The target is a DUF6881 domain-containing protein from Chitinophaga.

Target sequence: MEYLKISWLHRFEDQPIFLYSEIDNQRFENRKIEIYEDGSFGIANCNFHFGGTALSDLVMPEIADISGDKQFFPELITQAEFELIWNQYYYFLS

Starting minibinder: NPGLSAYQQVLVNSSPNWGRRRMAIFKDFYELLETMAAERNPRAEDRLDFLIARLEKEKEPEAREILARARALREEHRRLMRQ

Computed backbone of the complex, before any changes:
């Protein structure tokens, strides 16, 4: 698994400012978290989705290709960091 | 779409109703909280406060309708928790 955090610089009110992705060996999304400026959020996995968030069925671009669009600031994160964020939001729904 | 960057294509692919994302958030939260309140879940009140605070900042009529329903749900949940 690879774990991405993508910071998105934009002016939209209805789009997330942080996107977290867990990506499998074939670079398909396995879990996703989207965070909005007001603290609203969405999460998804293969069996569950919330907040209008859904997994993409596209191959995730490499980090260099993502950062080629200057509005996106991708970074690799650890599994532990991803799990902390996922559990925080998942528990909010419980 | 040839005008989109590689990651924008991922975003569009996973969000076909992209202009309505905030309403999807509010609707999903309300539906979850309706279930939690019906089950007398004590955590429902904090989640209702979270949802109501965000909805109070919205001017769109659909969001204002959800706000009215969320406020009513919070009062009903408070009543059930006193039983």

All structures and binding outcomes here are predictions drawn from computer models of the interface, not measurements.

What happens when the binder takes L32H and R43E?

Prediction: The mutant ranks lower than the starting design. In helix 2, Leu32 rests against the target's Phe50 and Leu93; histidine keeps Leu93 and hydrogen-bonds to its backbone, but loses Phe50. In helix 3, Glu43 gives up arginine's hydrogen bond to the target's Ser94 backbone. Either loss could matter.

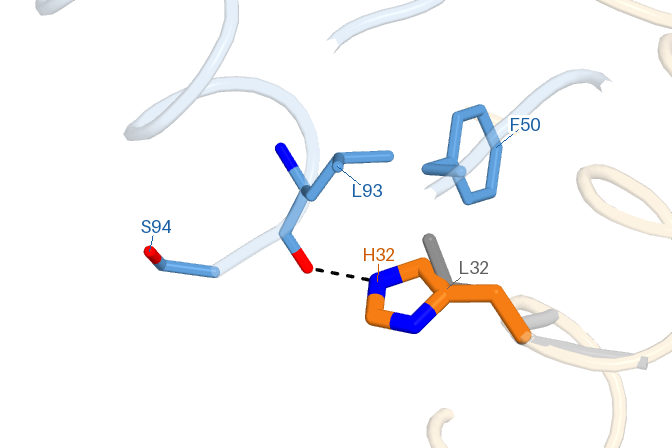
L32H near the target's Phe50, Leu93 and Ser94, with the old side chain gray, the new one orange and target residues blue. Only one of the repeated predictions is pictured each time, with dashes for its possible hydrogen bonds; the description keeps to bonds found in a majority of the models.

How do R22A, F29Y and R47L fare together?

Prediction: Predicted affinity falls sharply, and no reliable bound structure emerges. Alanine cannot make Arg22's salt bridge to the target's Asp38, nor leucine Arg47's hydrogen bonds to the target's Tyr91 and Phe92 backbone. Tyr29 also adds a hydroxyl where phenylalanine meets an aromatic patch.

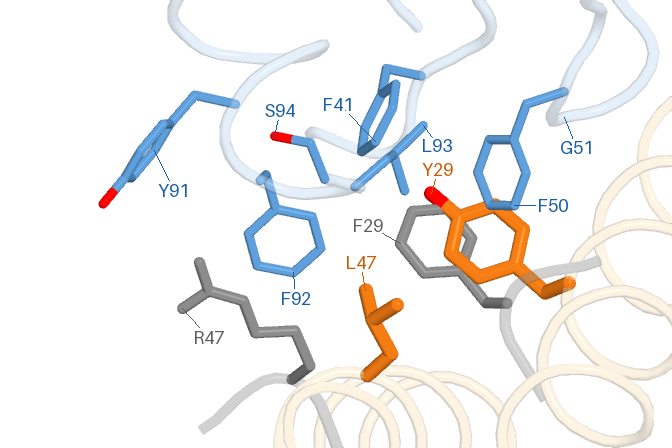
F29Y and R47L near the target's Phe41, Phe50, Tyr91 and Phe92.

What about N13T, D28E and R54A?

Prediction: Predicted binding is greatly reduced, with the binder's placement uncertain. The original side chains all make hydrogen bonds to the target: Asn13 in helix 1 to Ser56 and Asp57, Asp28 to the Gly51 backbone, and Arg54 to the Asp38 backbone. Such bonds depend on reach, which each mutation alters.

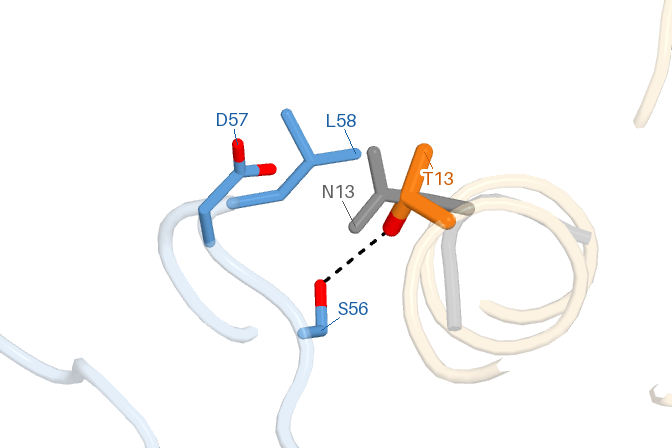
N13T beside the target's Ser56, Asp57 and Leu58.

Where do L32K and R43L leave the design?

Prediction: The pair is computed to be unfavorable. Like histidine, Lys32 bonds to the target's Leu93 backbone but lets go of Phe50, while Leu43 cannot hydrogen-bond to Ser94. Since the losses recur with an uncharged residue at 43, glutamate's charge is probably not the whole explanation for the earlier result.

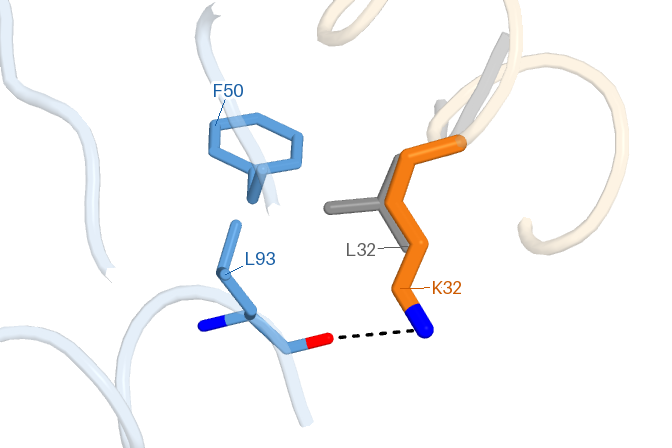
L32K with the target's Phe50 and Leu93.

What follows from M36Y with R47S?

Prediction: The combination is predicted to be very damaging and yields no trustworthy complex. Met36 only grazes the target's Ser94, whereas Arg47 lies against Phe92 and bonds to the nearby backbone. Serine is likely too short for that role, though the bulky tyrosine may also contribute.

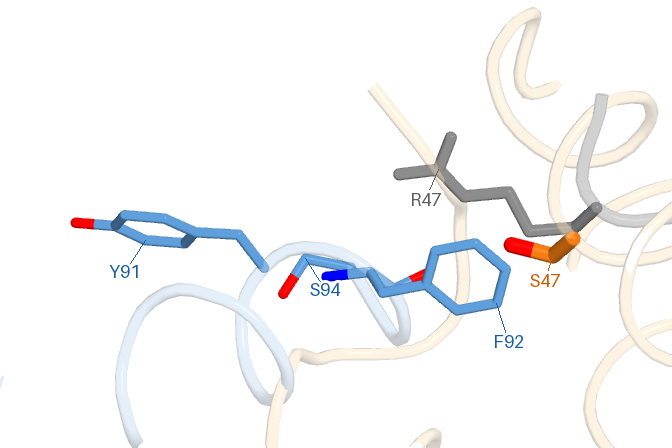
R47S, laid onto the earlier design's pose, near the target's Tyr91, Phe92 and Ser94.

How does the binder respond to I25V, D28V and R54K?

Prediction: It ranks much lower, and its bound position is unresolved. Ile25 fits against the target's Tyr36, Ser40 and Gly51, a space valine may underfill. Val28 cannot make aspartate's hydrogen bond to Gly51, and Lys54 keeps the charge but offers fewer bonding geometries than arginine.

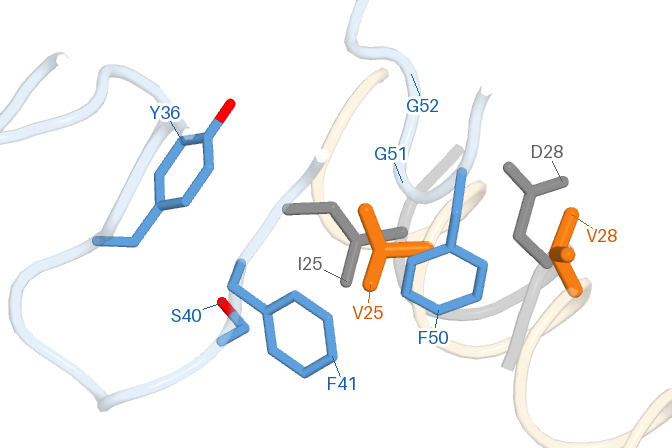
I25V and D28V among the target's Tyr36, Ser40, Phe50 and Gly51.

What do A6G, R22Q and L32F do?

Prediction: Predicted affinity falls steeply, leaving no dependable structure to inspect. Glycine removes the methyl group that touches the target's Pro61 and may loosen helix 1. Gln22 lacks the charge to pair with Asp38, and Phe32 could crowd the target's Phe50 and Leu93.

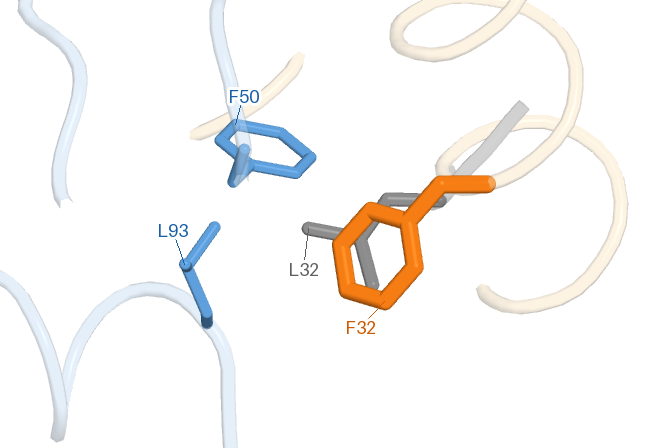
L32F next to the target's Phe50 and Leu93.

And if R22Q comes with A6S and S14A?

Prediction: Predicted binding is reduced. Ser6 still touches the target's Pro61, but Ala14 loses serine's hydrogen bond to Lys32, and Gln22 stays against Asp14 without the Asp38 salt bridge. The binder's Val10 also parts from Met60. The missing polar links are a plausible cause.

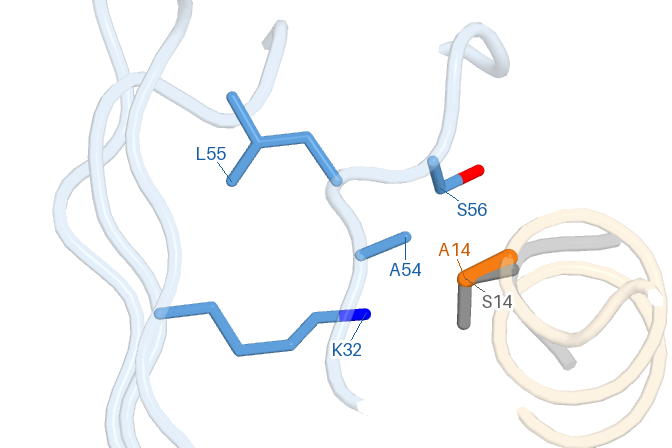
S14A near the target's Lys32 and Ser56.

What is the effect of S15L and F29L?

Prediction: Predicted binding is greatly improved, and this mutant becomes the running best. Leu15, in a loop, merely brushes the target's Gln15 and Glu34, where serine had no lasting contact. Leu29 keeps Phe50 and Phe92 but leaves Phe41. The binder's Arg20 and Arg21 gain backbone hydrogen bonds to the target's Asp14, so a smaller side chain at 29 may let the binder settle differently, although neither mutation is tested alone.

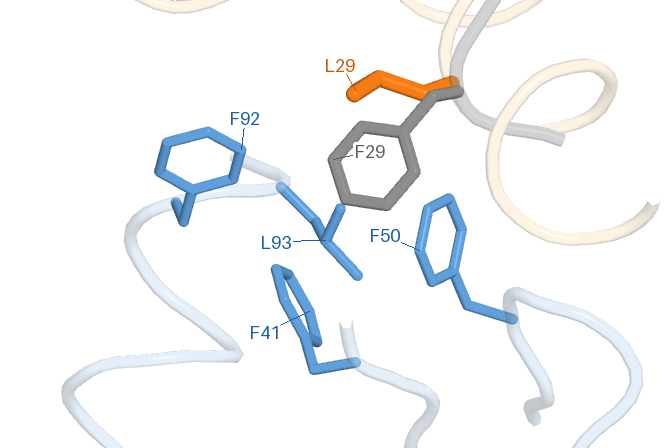
F29L among the target's Phe41, Phe50, Phe92 and Leu93.

With those mutations carried forward, how do V10Y and M36Q fare?

Prediction: The mutant ranks far below the running best. Tyr10 keeps valine's contacts with the target's Met60 and Pro61, spreads onto Ser56, Leu58 and Val59, and bonds to Glu29. Gln36 gains a bond to the Leu93 backbone. However, the binder's Asn13 loses its hold on Ser56 and the Asp57 backbone, suggesting that the large ring displaces a useful neighbor.

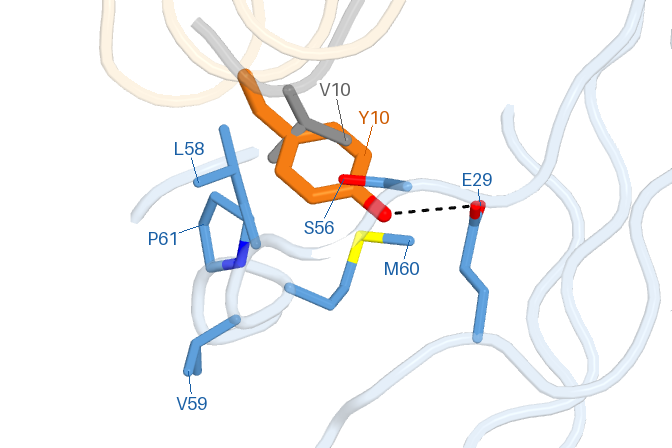
V10Y with the target's Glu29, Ser56, Leu58, Met60 and Pro61.

What comes of L15S, M36K and R43K?

Prediction: Predicted affinity rises, making this the new running best. Lys36 hydrogen-bonds to the backbone of the target's Ser94, which methionine only skims. Lys43 trades arginine's bond to Ser94 for one to Tyr91, still resting against that residue. The lysines may thus share the target's chain end between them. Ser15 returns and makes no lasting contact, which hints that Leu29 mattered more in the earlier gain.

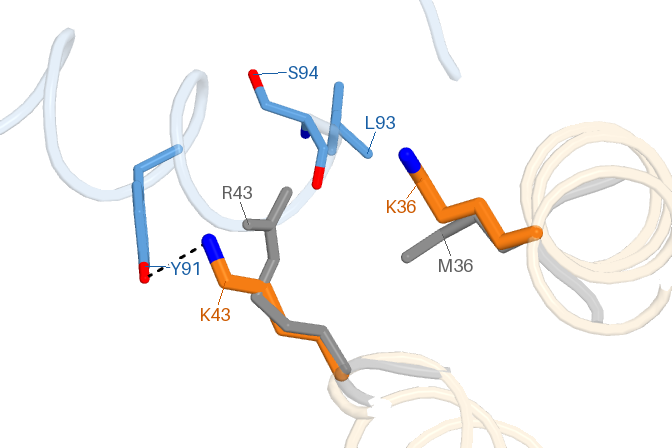
R43K and M36K near the target's Tyr91, Leu93 and Ser94.

On this lysine-bearing design, what do Y7F, R20Q and R47A bring?

Prediction: They are computed to be strongly unfavorable. Phe7 preserves tyrosine's packing on the target's Ile6, Met60, Ile66 and Phe72. Ala47 still touches Phe92 but loses the backbone hydrogen bond, and both Gln20 and the neighboring Arg21 disengage from Asp14. Positions 20 and 47 are therefore the likelier causes.

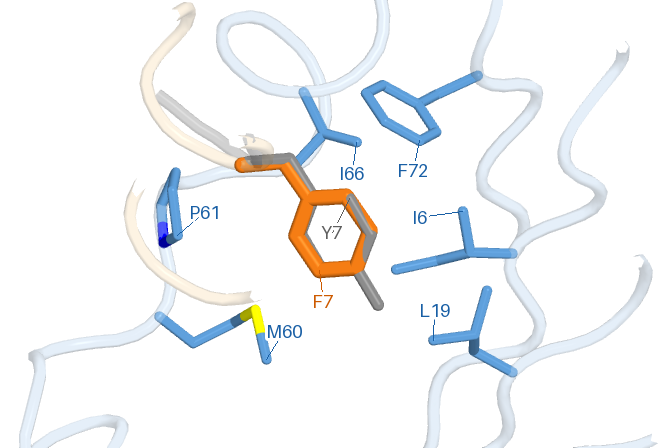
Y7F among the target's Ile6, Met60, Ile66 and Phe72.

What if the binder takes K36E and R54A?

Prediction: Predicted binding is severely reduced, and no clear binding position is found. Both mutations remove hydrogen-bond donors to the target's backbone, at Ser94 and Asp38 respectively. Glu36 may also be repelled by the carboxylate at the target's chain end.

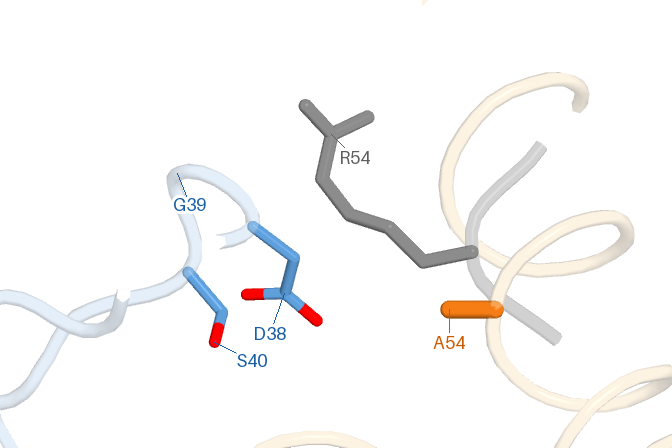
R54A near the target's Asp38, Gly39 and Ser40.

How do R22S and F50S play out?

Prediction: The mutant ranks much lower, without a credible bound arrangement. In the running best, Arg22 forms salt bridges with the target's Asp14 and Asp38, while the binder's Phe50, in helix 3, covers the target's Gly39 and Phe92. Serine supplies neither the charge nor the hydrophobic surface.

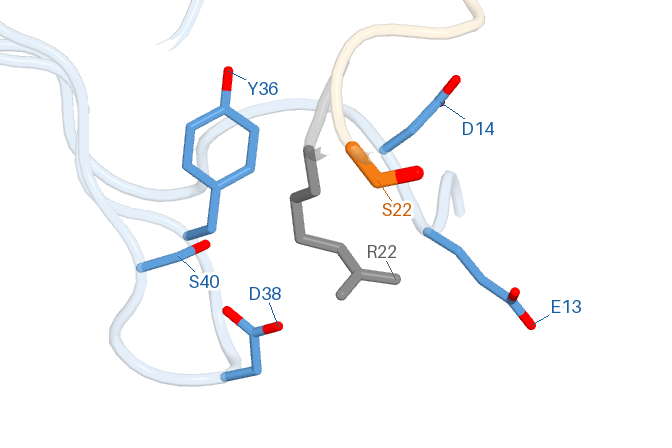
R22S near the target's Asp14, Tyr36, Asp38 and Ser40.

What happens with S5Y, R47K and R54L?

Prediction: The set is predicted to be highly damaging. Tyr5 loses serine's hydrogen bond to the target's Asp69. Lys47 and Leu54 touch Phe92 and Asp38 respectively, but without the arginines' backbone bonds, so charge alone seems insufficient at 47. The binder shifts: Leu4 gains Pro61 and Asp65, while helix 1 loses contacts with Pro61, Phe72 and Met60.

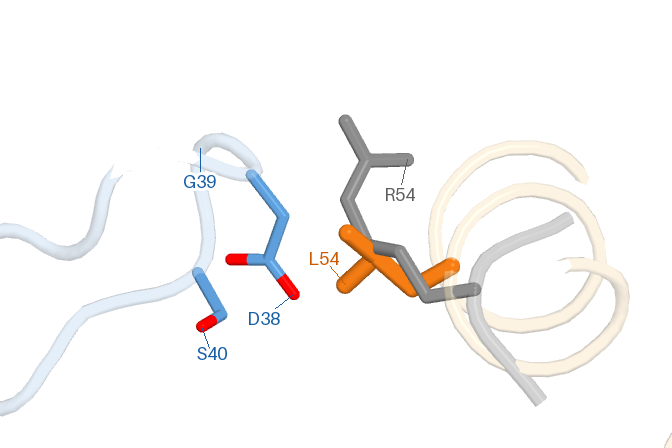
R54L beside the target's Asp38, Gly39 and Ser40.

What about A24L and F26V in helix 2?

Prediction: Predicted affinity falls a long way. Leu24 presses on the target's Gly52, which alanine hardly reaches, and Val26 drops phenylalanine's faint contact with Asp38 and Ser40. Although Arg54 gains a salt bridge to Asp38, Arg21 and Arg22 lose interactions with Asp14. These peripheral positions may help set how the helix sits.

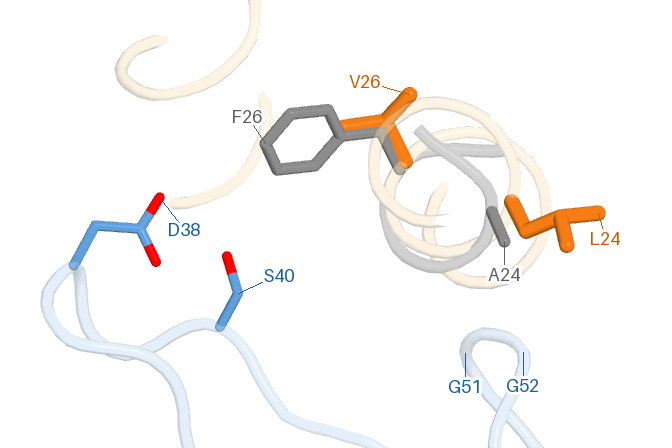
A24L and F26V near the target's Asp38, Ser40, Gly51 and Gly52.

Where do N13S and R20A rank?

Prediction: They rank lower than the running best. Ser13 keeps a hydrogen bond to the target's Ser56 but loses those to Asp57, probably for lack of reach. Ala20 retains its backbone bond to Asp14, so that bond does not require arginine, but Arg22 loses its salt bridge there.

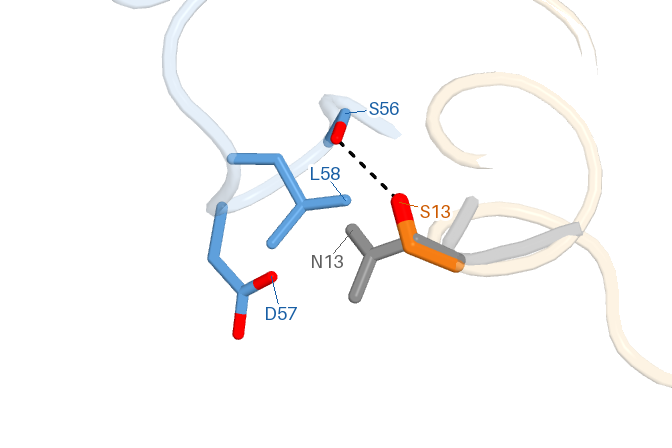
N13S with the target's Ser56, Asp57 and Leu58.

What results from V10A, R22H and L29V?

Prediction: The trio is computed to be very unfavorable, and the complex cannot be modeled with confidence. Ala10 offers less surface to the target's Met60 and Pro61, and Val29 less reach toward Phe50 and Phe92. Histidine, shorter and mostly neutral, is unlikely to replace Arg22 between the two aspartates.

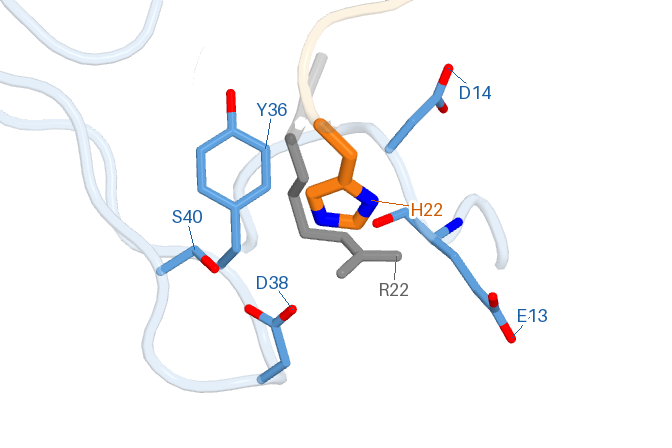
R22H near the target's Asp14, Tyr36, Asp38 and Ser40.

The best design overall carries F29L, M36K and R43K, with Ser15 restored. It ranks far higher than the start, and its interface is predicted with confidence.

Best design: NPGLSAYQQVLVNSSPNWGRRRMAIFKDLYELLETKAAERNPKAEDRLDFLIARLEKEKEPEAREILARARALREEHRRLMRQ

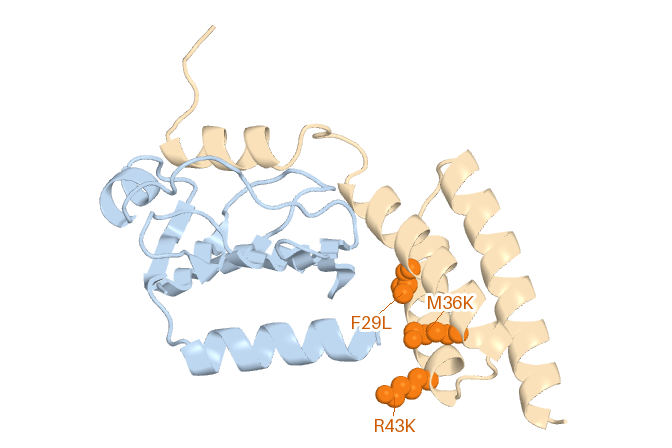
The final complex, with the target pale blue, the binder pale orange and side chains that differ from the start as orange spheres.

So what does this target want from a binder? Because the mutations come in groups, individual preferences are inferences. The predictions favor fitted hydrophobic side chains on two patches: the binder's Tyr7, Val10 and Leu11 against the target's Trp8, Met60, Pro61 and Phe72, and the binder's Ile25, Leu29, Leu32 and Phe50 around the target's Phe50, Phe92 and Leu93.

They also favor arginines at binder positions 21 and 22 facing the target's acidic Asp14, Glu34 and Asp38, arginines at 47 and 54 reaching its backbone, and lysines at 36 and 43 by its chain end. The binder's Ser5, Asn13, Ser14 and Asp28 supply further hydrogen bonds worth keeping. The predictions argue against replacing Arg22, Arg47 or Arg54, placing acids at 36 or 43, and adding bulk at 10 or 24, where new contacts come alongside the loss of established ones.